What a winged-helix regulator asks of a nanobody

Our target today is a winged helix-turn-helix transcriptional regulator from Balneolaceae, and our binder is a nanobody.

The target's sequence, which may be one domain of the protein: MALKTENCLYFQTNSLSRILSGMADDVFRDVGLSPSHAFLLMTVNDEPGIQPSQLSELLRLSPSTITRLIEKMEYQGYLERASEGRATHVHPTDKCRDKDADLREAWEALKDRYTQKLGERYTEVLTEMAVKAKDQLESEN

The nanobody we start from: QVQLVESGGGLVQAGGSLRLSCAASGSLRGANRVGWYRQAPGKQRELVAAIYFPGYMSYADSVKGRFTLSRDNAKNTVYLQMNSLKPEDTAVYYCNVRYGETYWGQGTQVTVSS

Here is the predicted structure of the unmutated complex.
Amino acid sequence: MALKTENCLYFQTNSLSRILSGMADDVFRDVGLSPSHAFLLMTVNDEPGIQPSQLSELLRLSPSTITRLIEKMEYQGYLERASEGRATHVHPTDKCRDKDADLREAWEALKDRYTQKLGERYTEVLTEMAVKAKDQLESEN
Amino acid sequence: QVQLVESGGGLVQAGGSLRLSCAASGSLRGANRVGWYRQAPGKQRELVAAIYFPGYMSYADSVKGRFTLSRDNAKNTVYLQMNSLKPEDTAVYYCNVRYGETYWGQGTQVTVSS
Repeated sequence: MALKTENCLYFQTNSLSRILSGMADDVFRDVGLSPSHAFLLMTVNDEPGIQPSQLSELLRLSPSTITRLIEKMEYQGYLERASEGRATHVHPTDKCRDKDADLREAWEALKDRYTQKLGERYTEVLTEMAVKAKDQLESEN
Repeated sequence: QVQLVESGGGLVQAGGSLRLSCAASGSLRGANRVGWYRQAPGKQRELVAAIYFPGYMSYADSVKGRFTLSRDNAKNTVYLQMNSLKPEDTAVYYCNVRYGETYWGQGTQVTVSS
């Protein structure tokens, strides 16, 4: 019996996510970082001193995943963690700041790649629907 | 807990402009969503405009081209510039922020006379 998932929002959004992730992997290969690490660094460059729990919420990644990403970026000299009282804060190094332009360029290349295939208007409408759907699904009543 | 303080509402004639401000007690860069909702008498609260992490801006169809959302990260403040106001824009405008949970301001009244 064939799996009937054509009208399933869950299946379609997950499969779209995997397709977009593959495109992101291809684009970010040129900067030597995975998309997850790239978005982590760009976020920390925008918000120096951000806490790991805030990163987990913003990037929609588990705390353990965020910890592993931060640890690898510390090892590679991109990030530093500092403790102030009971809180941990994540700071970019000069290496991280110097990488930012390349990361942003890769991000724009990713946007251009899928926009070229879908068209500008289609991409805009799909993005709008995705953000509104997330709002509604996360609504508390 | 995040505290939100709106300002800038008032009475204005149709065709006029107002600028709403919302000052937050926490960093707006750390929020998943920052924006404005409105509620007219007898109607449900509706989204007017929002910034979604990492920077996508969305506007209700009824306000596109007339309203502009912006923010000042240094002041932890978000703004709604409202131009070409219509009587249909009359409502209480609420600042809204999501930091895992959703926080609302007390609201500011905007009244547009014909």

Every structure and every effect on binding in this talk is computed, a sensible guess from a structure prediction model and not a laboratory measurement. Residues are numbered straight along each chain as shown, not by an antibody scheme.

The first round makes two substitutions in the nanobody, G30S in CDR1 and R98N in CDR3. The pair is predicted to impair binding severely, so the starting design stays the best. In that design R98 forms a salt bridge with the target's E138, while G30 has only slight contact with the target's L58. The model gives no reliable placement for the variant. Asparagine carries no charge to answer E138, which may be part of the reason, but G30S changes at the same time.

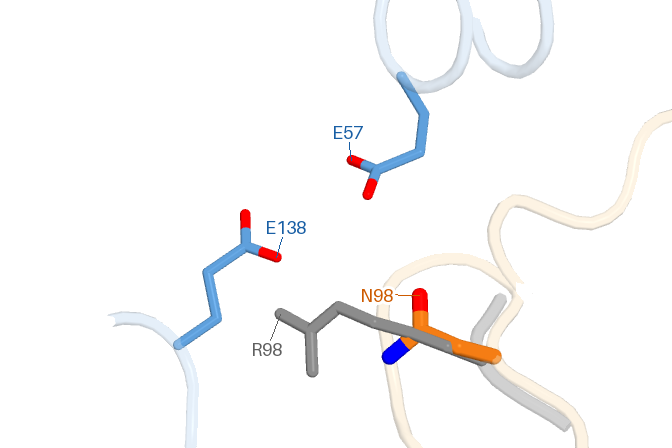
R98N is shown near the target's E57 and E138, with the old side chain gray, the new one orange and the target blue, the variant laid onto the earlier design's pose. Throughout, dashed lines are the polar contacts of just the one model drawn; some don't hold up in repeat predictions, and the text doesn't count them.

Next come R33K in CDR1 and Y52F in CDR2. By the model, this version is about as likely to bind as the best design so far, which is kept. K33 holds the salt bridge that R33 makes with the target's D135. F52 still lies against V131 and D135 but gives up tyrosine's hydrogen bond to D135. Perhaps the preserved charge pair and aromatic ring matter more here than that one hydroxyl.

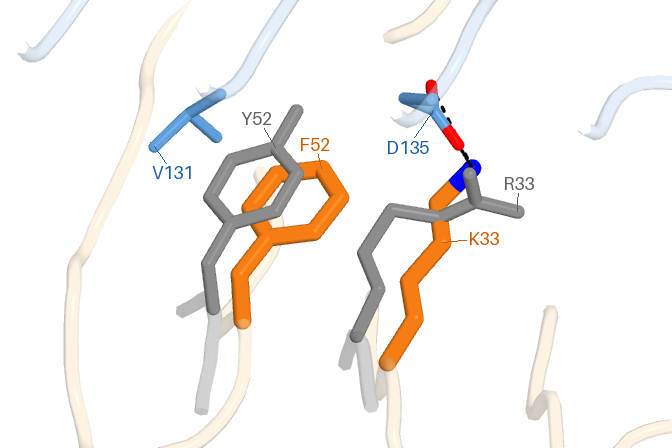
Y52F and R33K are shown beside the target's V131 and D135.

The third round stays within CDR2, with F53L and Y56K. This is a far poorer predicted binder, and the best design so far is unchanged. F53 nestles against the target's T43, L58 and L59. Y56 covers T127, E128 and V131 and hydrogen-bonds to E128. With the two substitutions the predicted placement is no longer dependable. Lysine could in principle pair with E128, but it has no aromatic ring to cover the neighbouring residues, a plausible weakness. The round can't separate that from the effect of F53L.

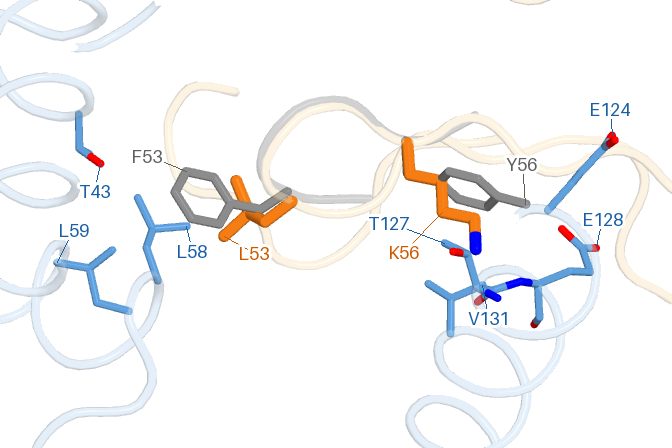
Y56K and F53L are shown against T43, L58, L59, E124, T127, E128 and V131 of the target, the variant laid onto the earlier design's pose.

Now R33K returns, this time with G30L beside it in CDR1. The combination is a better predicted binder and becomes the best design so far. L30 reaches the target's E47 and I50, where glycine had little to offer, and K33 again pairs with D135. One contact disappears, that of P54 with the target's W107. Since R33K made no difference alongside Y52F, the added greasy surface of L30 is the likelier source of the gain, though no round tests it alone.

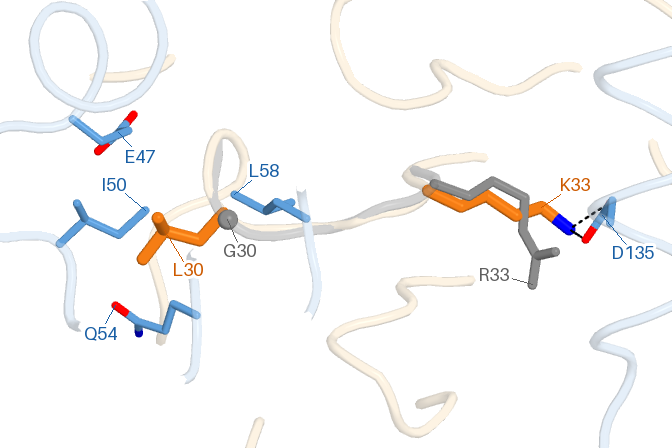
G30L and R33K are shown near the target's E47, I50, Q54, L58 and D135.

From this new best, the next round tries L30S in CDR1 and G100N in CDR3. The result is less likely to bind, by the model, and L30 and G100 stay. S30 loses the contacts with E47 and I50, keeping only a light touch on Q54 and L58. N100 does settle against the target's E57, and P54 regains W107. Yet hydrogen bonds vanish elsewhere: N32 to the backbone of E57, and both Y56 and S58 to E128. A small polar serine probably fills the space beside I50 less well than leucine.

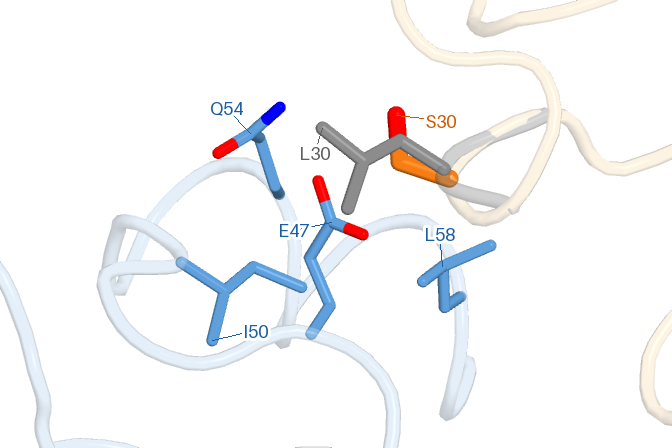
L30S is shown beside the target's E47, I50, Q54 and L58.

The sixth round adds positive charge twice, with S27K in CDR1 and G100R in CDR3. It is predicted to improve binding, and both residues are carried forward in the best design so far. S27 had a hydrogen bond to the target's E47; K27 makes a salt bridge with it. R100 lies against E57, where glycine made only slight contact. Both new side chains bring positive charge close to a target glutamate, which plausibly helps, but the round doesn't say how much each contributes.

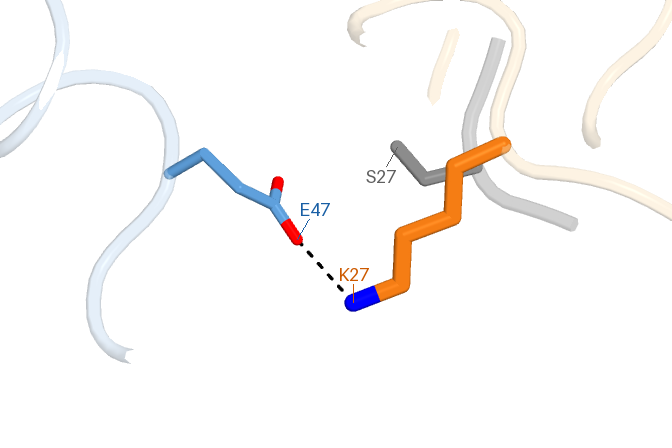
S27K is shown beside the target's E47.

With that design in hand, L30S comes back, now joined by Y56G. Together they are predicted to diminish binding greatly, so the best design so far holds. L30 now touches Q54 as well as E47 and I50, and Y56 still spans T127, E128 and V131. The variant has no pose we can trust. Glycine removes the whole tyrosine side chain, a large loss of surface, while serine trims the leucine.

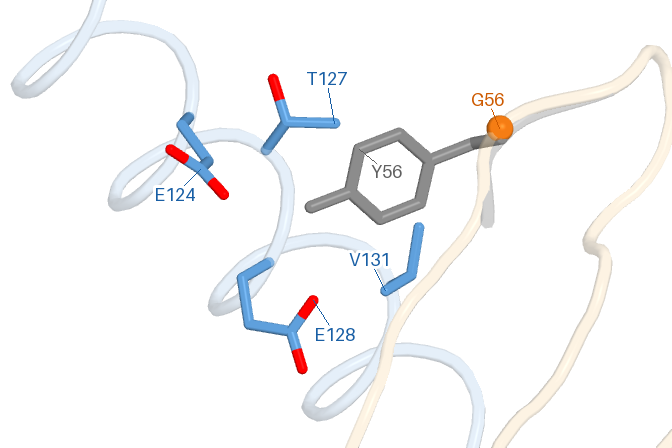
Y56G is shown near the target's E124, T127, E128 and V131, the variant laid onto the earlier design's pose.

Two neighbours in CDR2 change next: F53P and P54G. The model rates this a far poorer binder, and F53 and P54 remain. F53 sits against the target's L58 and L59, and P54 against W107. Once both are replaced, the model can't place the binder with confidence. Proline is smaller than phenylalanine and has no aromatic ring, and glycine offers W107 no side chain at all, so both contacts probably suffer.

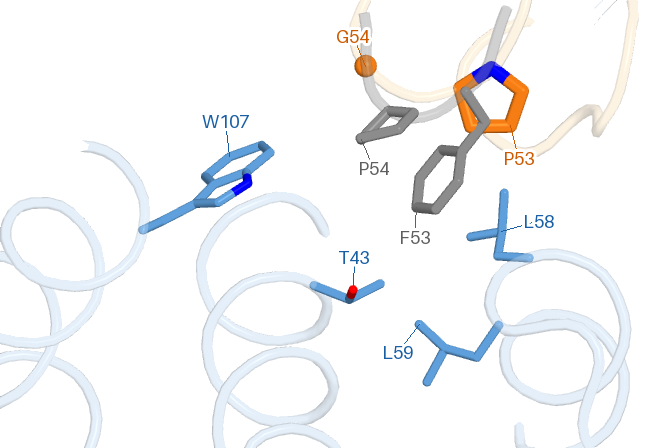
F53P and P54G are shown near T43, L58, L59 and W107 of the target.

The ninth round pairs K33S with Y56F. Binding is predicted to be strongly impaired, and the best design so far is kept. K33 has its salt bridge with D135; serine has no charge to replace it. Phenylalanine keeps the ring at position 56 but drops the hydroxyl, and with it the hydrogen bond to E128. Either loss could matter, and the variant's uncertain placement leaves them tangled together.

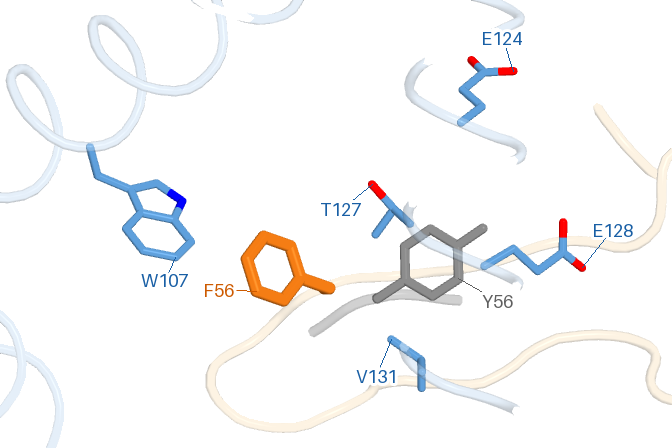
Y56F is shown near the target's W107, E124, T127, E128 and V131.

K33N and Y56H revisit the same two positions. They make a far poorer predicted binder, so K33 and Y56 stay. Here the nanobody shifts to a different pose. N33 lies loosely near the target's D46, D100 and R104, and H56 rests on L58, so neither keeps its old partners. Asparagine lacks the charge that K33 offers D135, which may loosen the original arrangement. With the whole binder moved, the contacts can't be compared one for one.

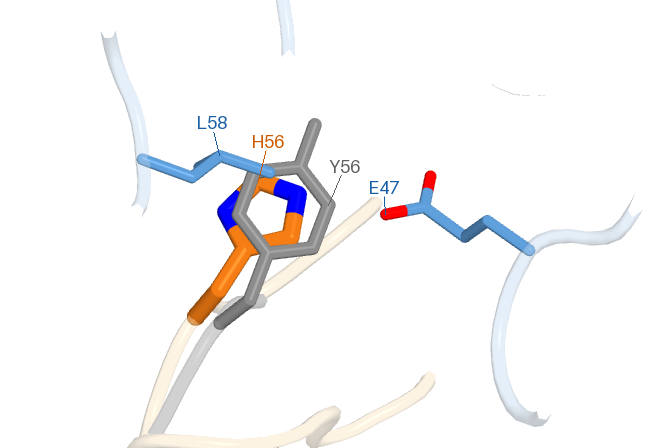
Y56H is shown near the target's E47 and L58, with the old binder laid onto the new pose.

Then K33A in CDR1 is combined with S58P in CDR2. By the model this version is much less likely to bind, and the best design so far stands. Alanine can't form the salt bridge with D135, and proline's side chain can't make the hydrogen bond that S58 makes to E128. No dependable pose emerges. Losing two polar links to acidic residues is a reasonable explanation, but only for the pair.

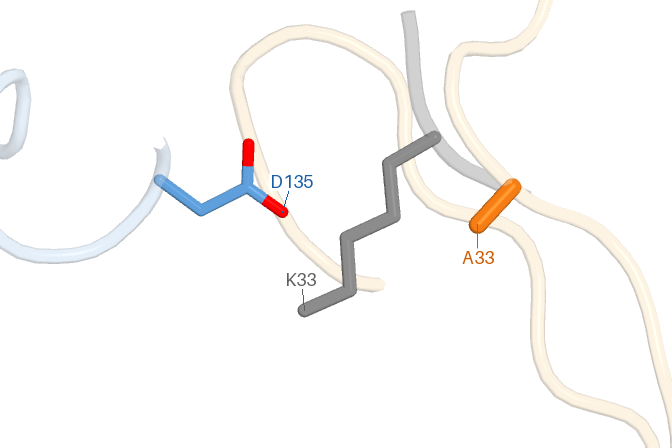
K33A is shown beside the target's D135.

Y56N and R100M come next, one in CDR2 and one in CDR3. The pair is predicted to impair binding heavily, and neither is kept. Y56 loses its ring to a shorter polar side chain, and R100, which lies against E57, loses its charge to methionine. Where the variant would sit is unclear. The missing aromatic surface at position 56 is one likely factor, the missing charge at 100 another.

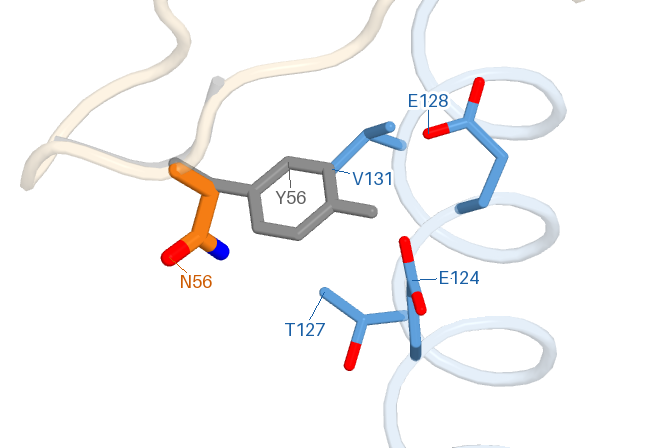
Y56N is shown near E124, T127, E128 and V131 of the target, the variant laid onto the earlier design's pose.

In the next round two hydrophobic residues become glycine: L30G and F53G. This is a far poorer predicted binder, and the best design so far is unchanged. L30 covers E47, I50 and Q54, while F53 covers L58 and L59. Glycine has no side chain to cover either patch, and the model finds no convincing pose. G30 was present in the starting design, but there F53 was still in place.

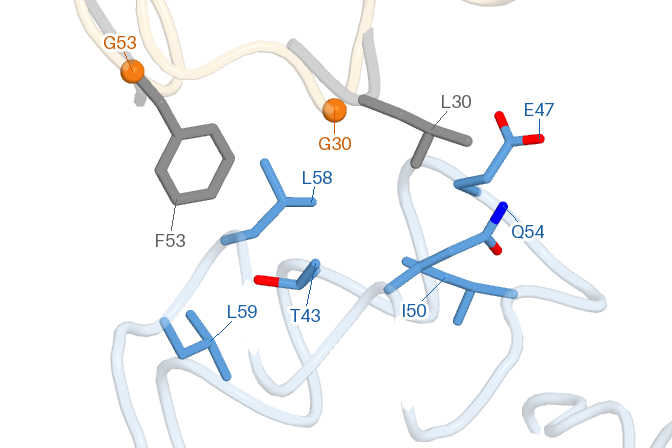
L30G and F53G are shown near T43, E47, I50, Q54, L58 and L59 of the target, the variant laid onto the earlier design's pose.

F53M and Y56R then swap both CDR2 aromatics for long, flexible side chains. Predicted binding is diminished by a wide margin, and F53 and Y56 stay. Methionine is still hydrophobic, and arginine could suit E128 by charge, yet the placement is again unreliable. Perhaps neither replaces the flat aromatic surface that the pair presents to the target.

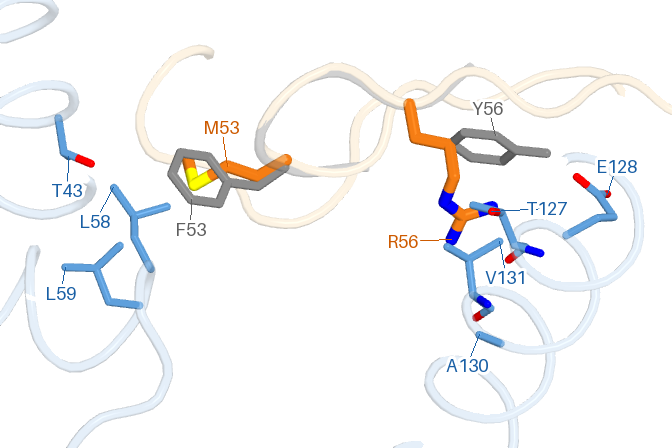
F53M and Y56R are shown near the target's T43, L58, L59, T127, E128, A130 and V131, the variant laid onto the earlier design's pose.

The fifteenth round brings A31F in CDR1 and Y52I in CDR2. The model makes this much less likely to bind, so the best design so far remains. A31 only grazes L58, and phenylalanine is far bulkier. Y52 lies against V131 and D135 and hydrogen-bonds to D135; isoleucine has neither ring nor hydroxyl. Y52F was tolerated earlier, so losing the ring may be the more serious change, unless the bulk of F31 is to blame.

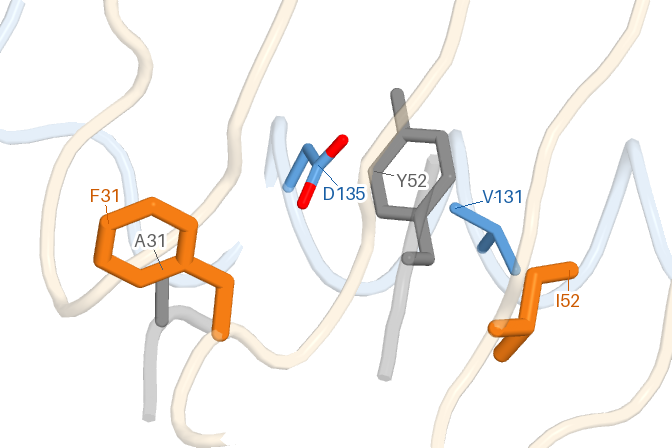
Y52I and A31F are shown near the target's V131 and D135.

Last come N32D in CDR1 and S58Y in CDR2. They are predicted to impair binding severely, and the best design so far is kept. N32 has light contact with the target's E57, L58 and R60, and S58 hydrogen-bonds to E128. Aspartate places a negative charge near E57, which probably repels it, and tyrosine is much larger than serine. The contacts of the variant can't be read with confidence, so the blame stays shared.

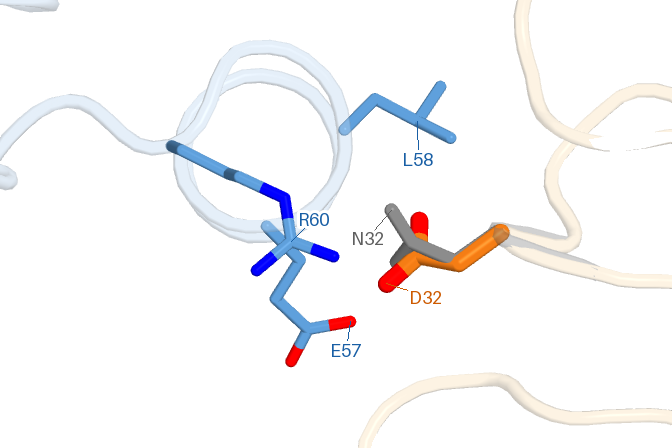
N32D is shown near E57, L58 and R60 of the target, the variant laid onto the earlier design's pose.

So the overall best is the sixth-round design, which carries S27K, G30L, R33K and G100R. It is a far better predicted binder than the starting nanobody, though the model is only moderately confident in its interface.

The final nanobody: QVQLVESGGGLVQAGGSLRLSCAASGKLRLANKVGWYRQAPGKQRELVAAIYFPGYMSYADSVKGRFTLSRDNAKNTVYLQMNSLKPEDTAVYYCNVRYRETYWGQGTQVTVSS

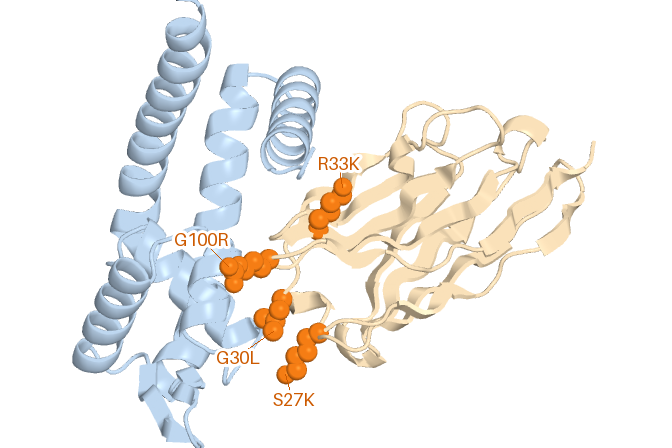
The whole final complex is shown with the target pale blue, the nanobody pale orange and the side chains that differ from the start as orange spheres.

What does this target want from a binder? The predictions favor positive charge facing its acidic residues: K27 toward E47, K33 toward D135, R98 toward E138 and R100 near E57. At 33, arginine and lysine both serve, while serine, asparagine and alanine all appear in much poorer designs.

They also favor hydrophobic and aromatic surface between those charges. L30 suits E47, I50 and Q54, F53 suits L58 and L59, and P54 meets W107. Y56 looks especially demanding: lysine, arginine, glycine, asparagine, histidine and even phenylalanine all accompany large losses, so ring and hydroxyl together seem the safest choice. At 52, an aromatic residue is the sound option, and S58 is best left small and able to hydrogen-bond to E128.

What to avoid, then, is trimming F53 or Y56, removing the charge at 33 or 98, or adding negative charge at 32. Since every round changes two residues at once, these are leanings for each position, not isolated proofs.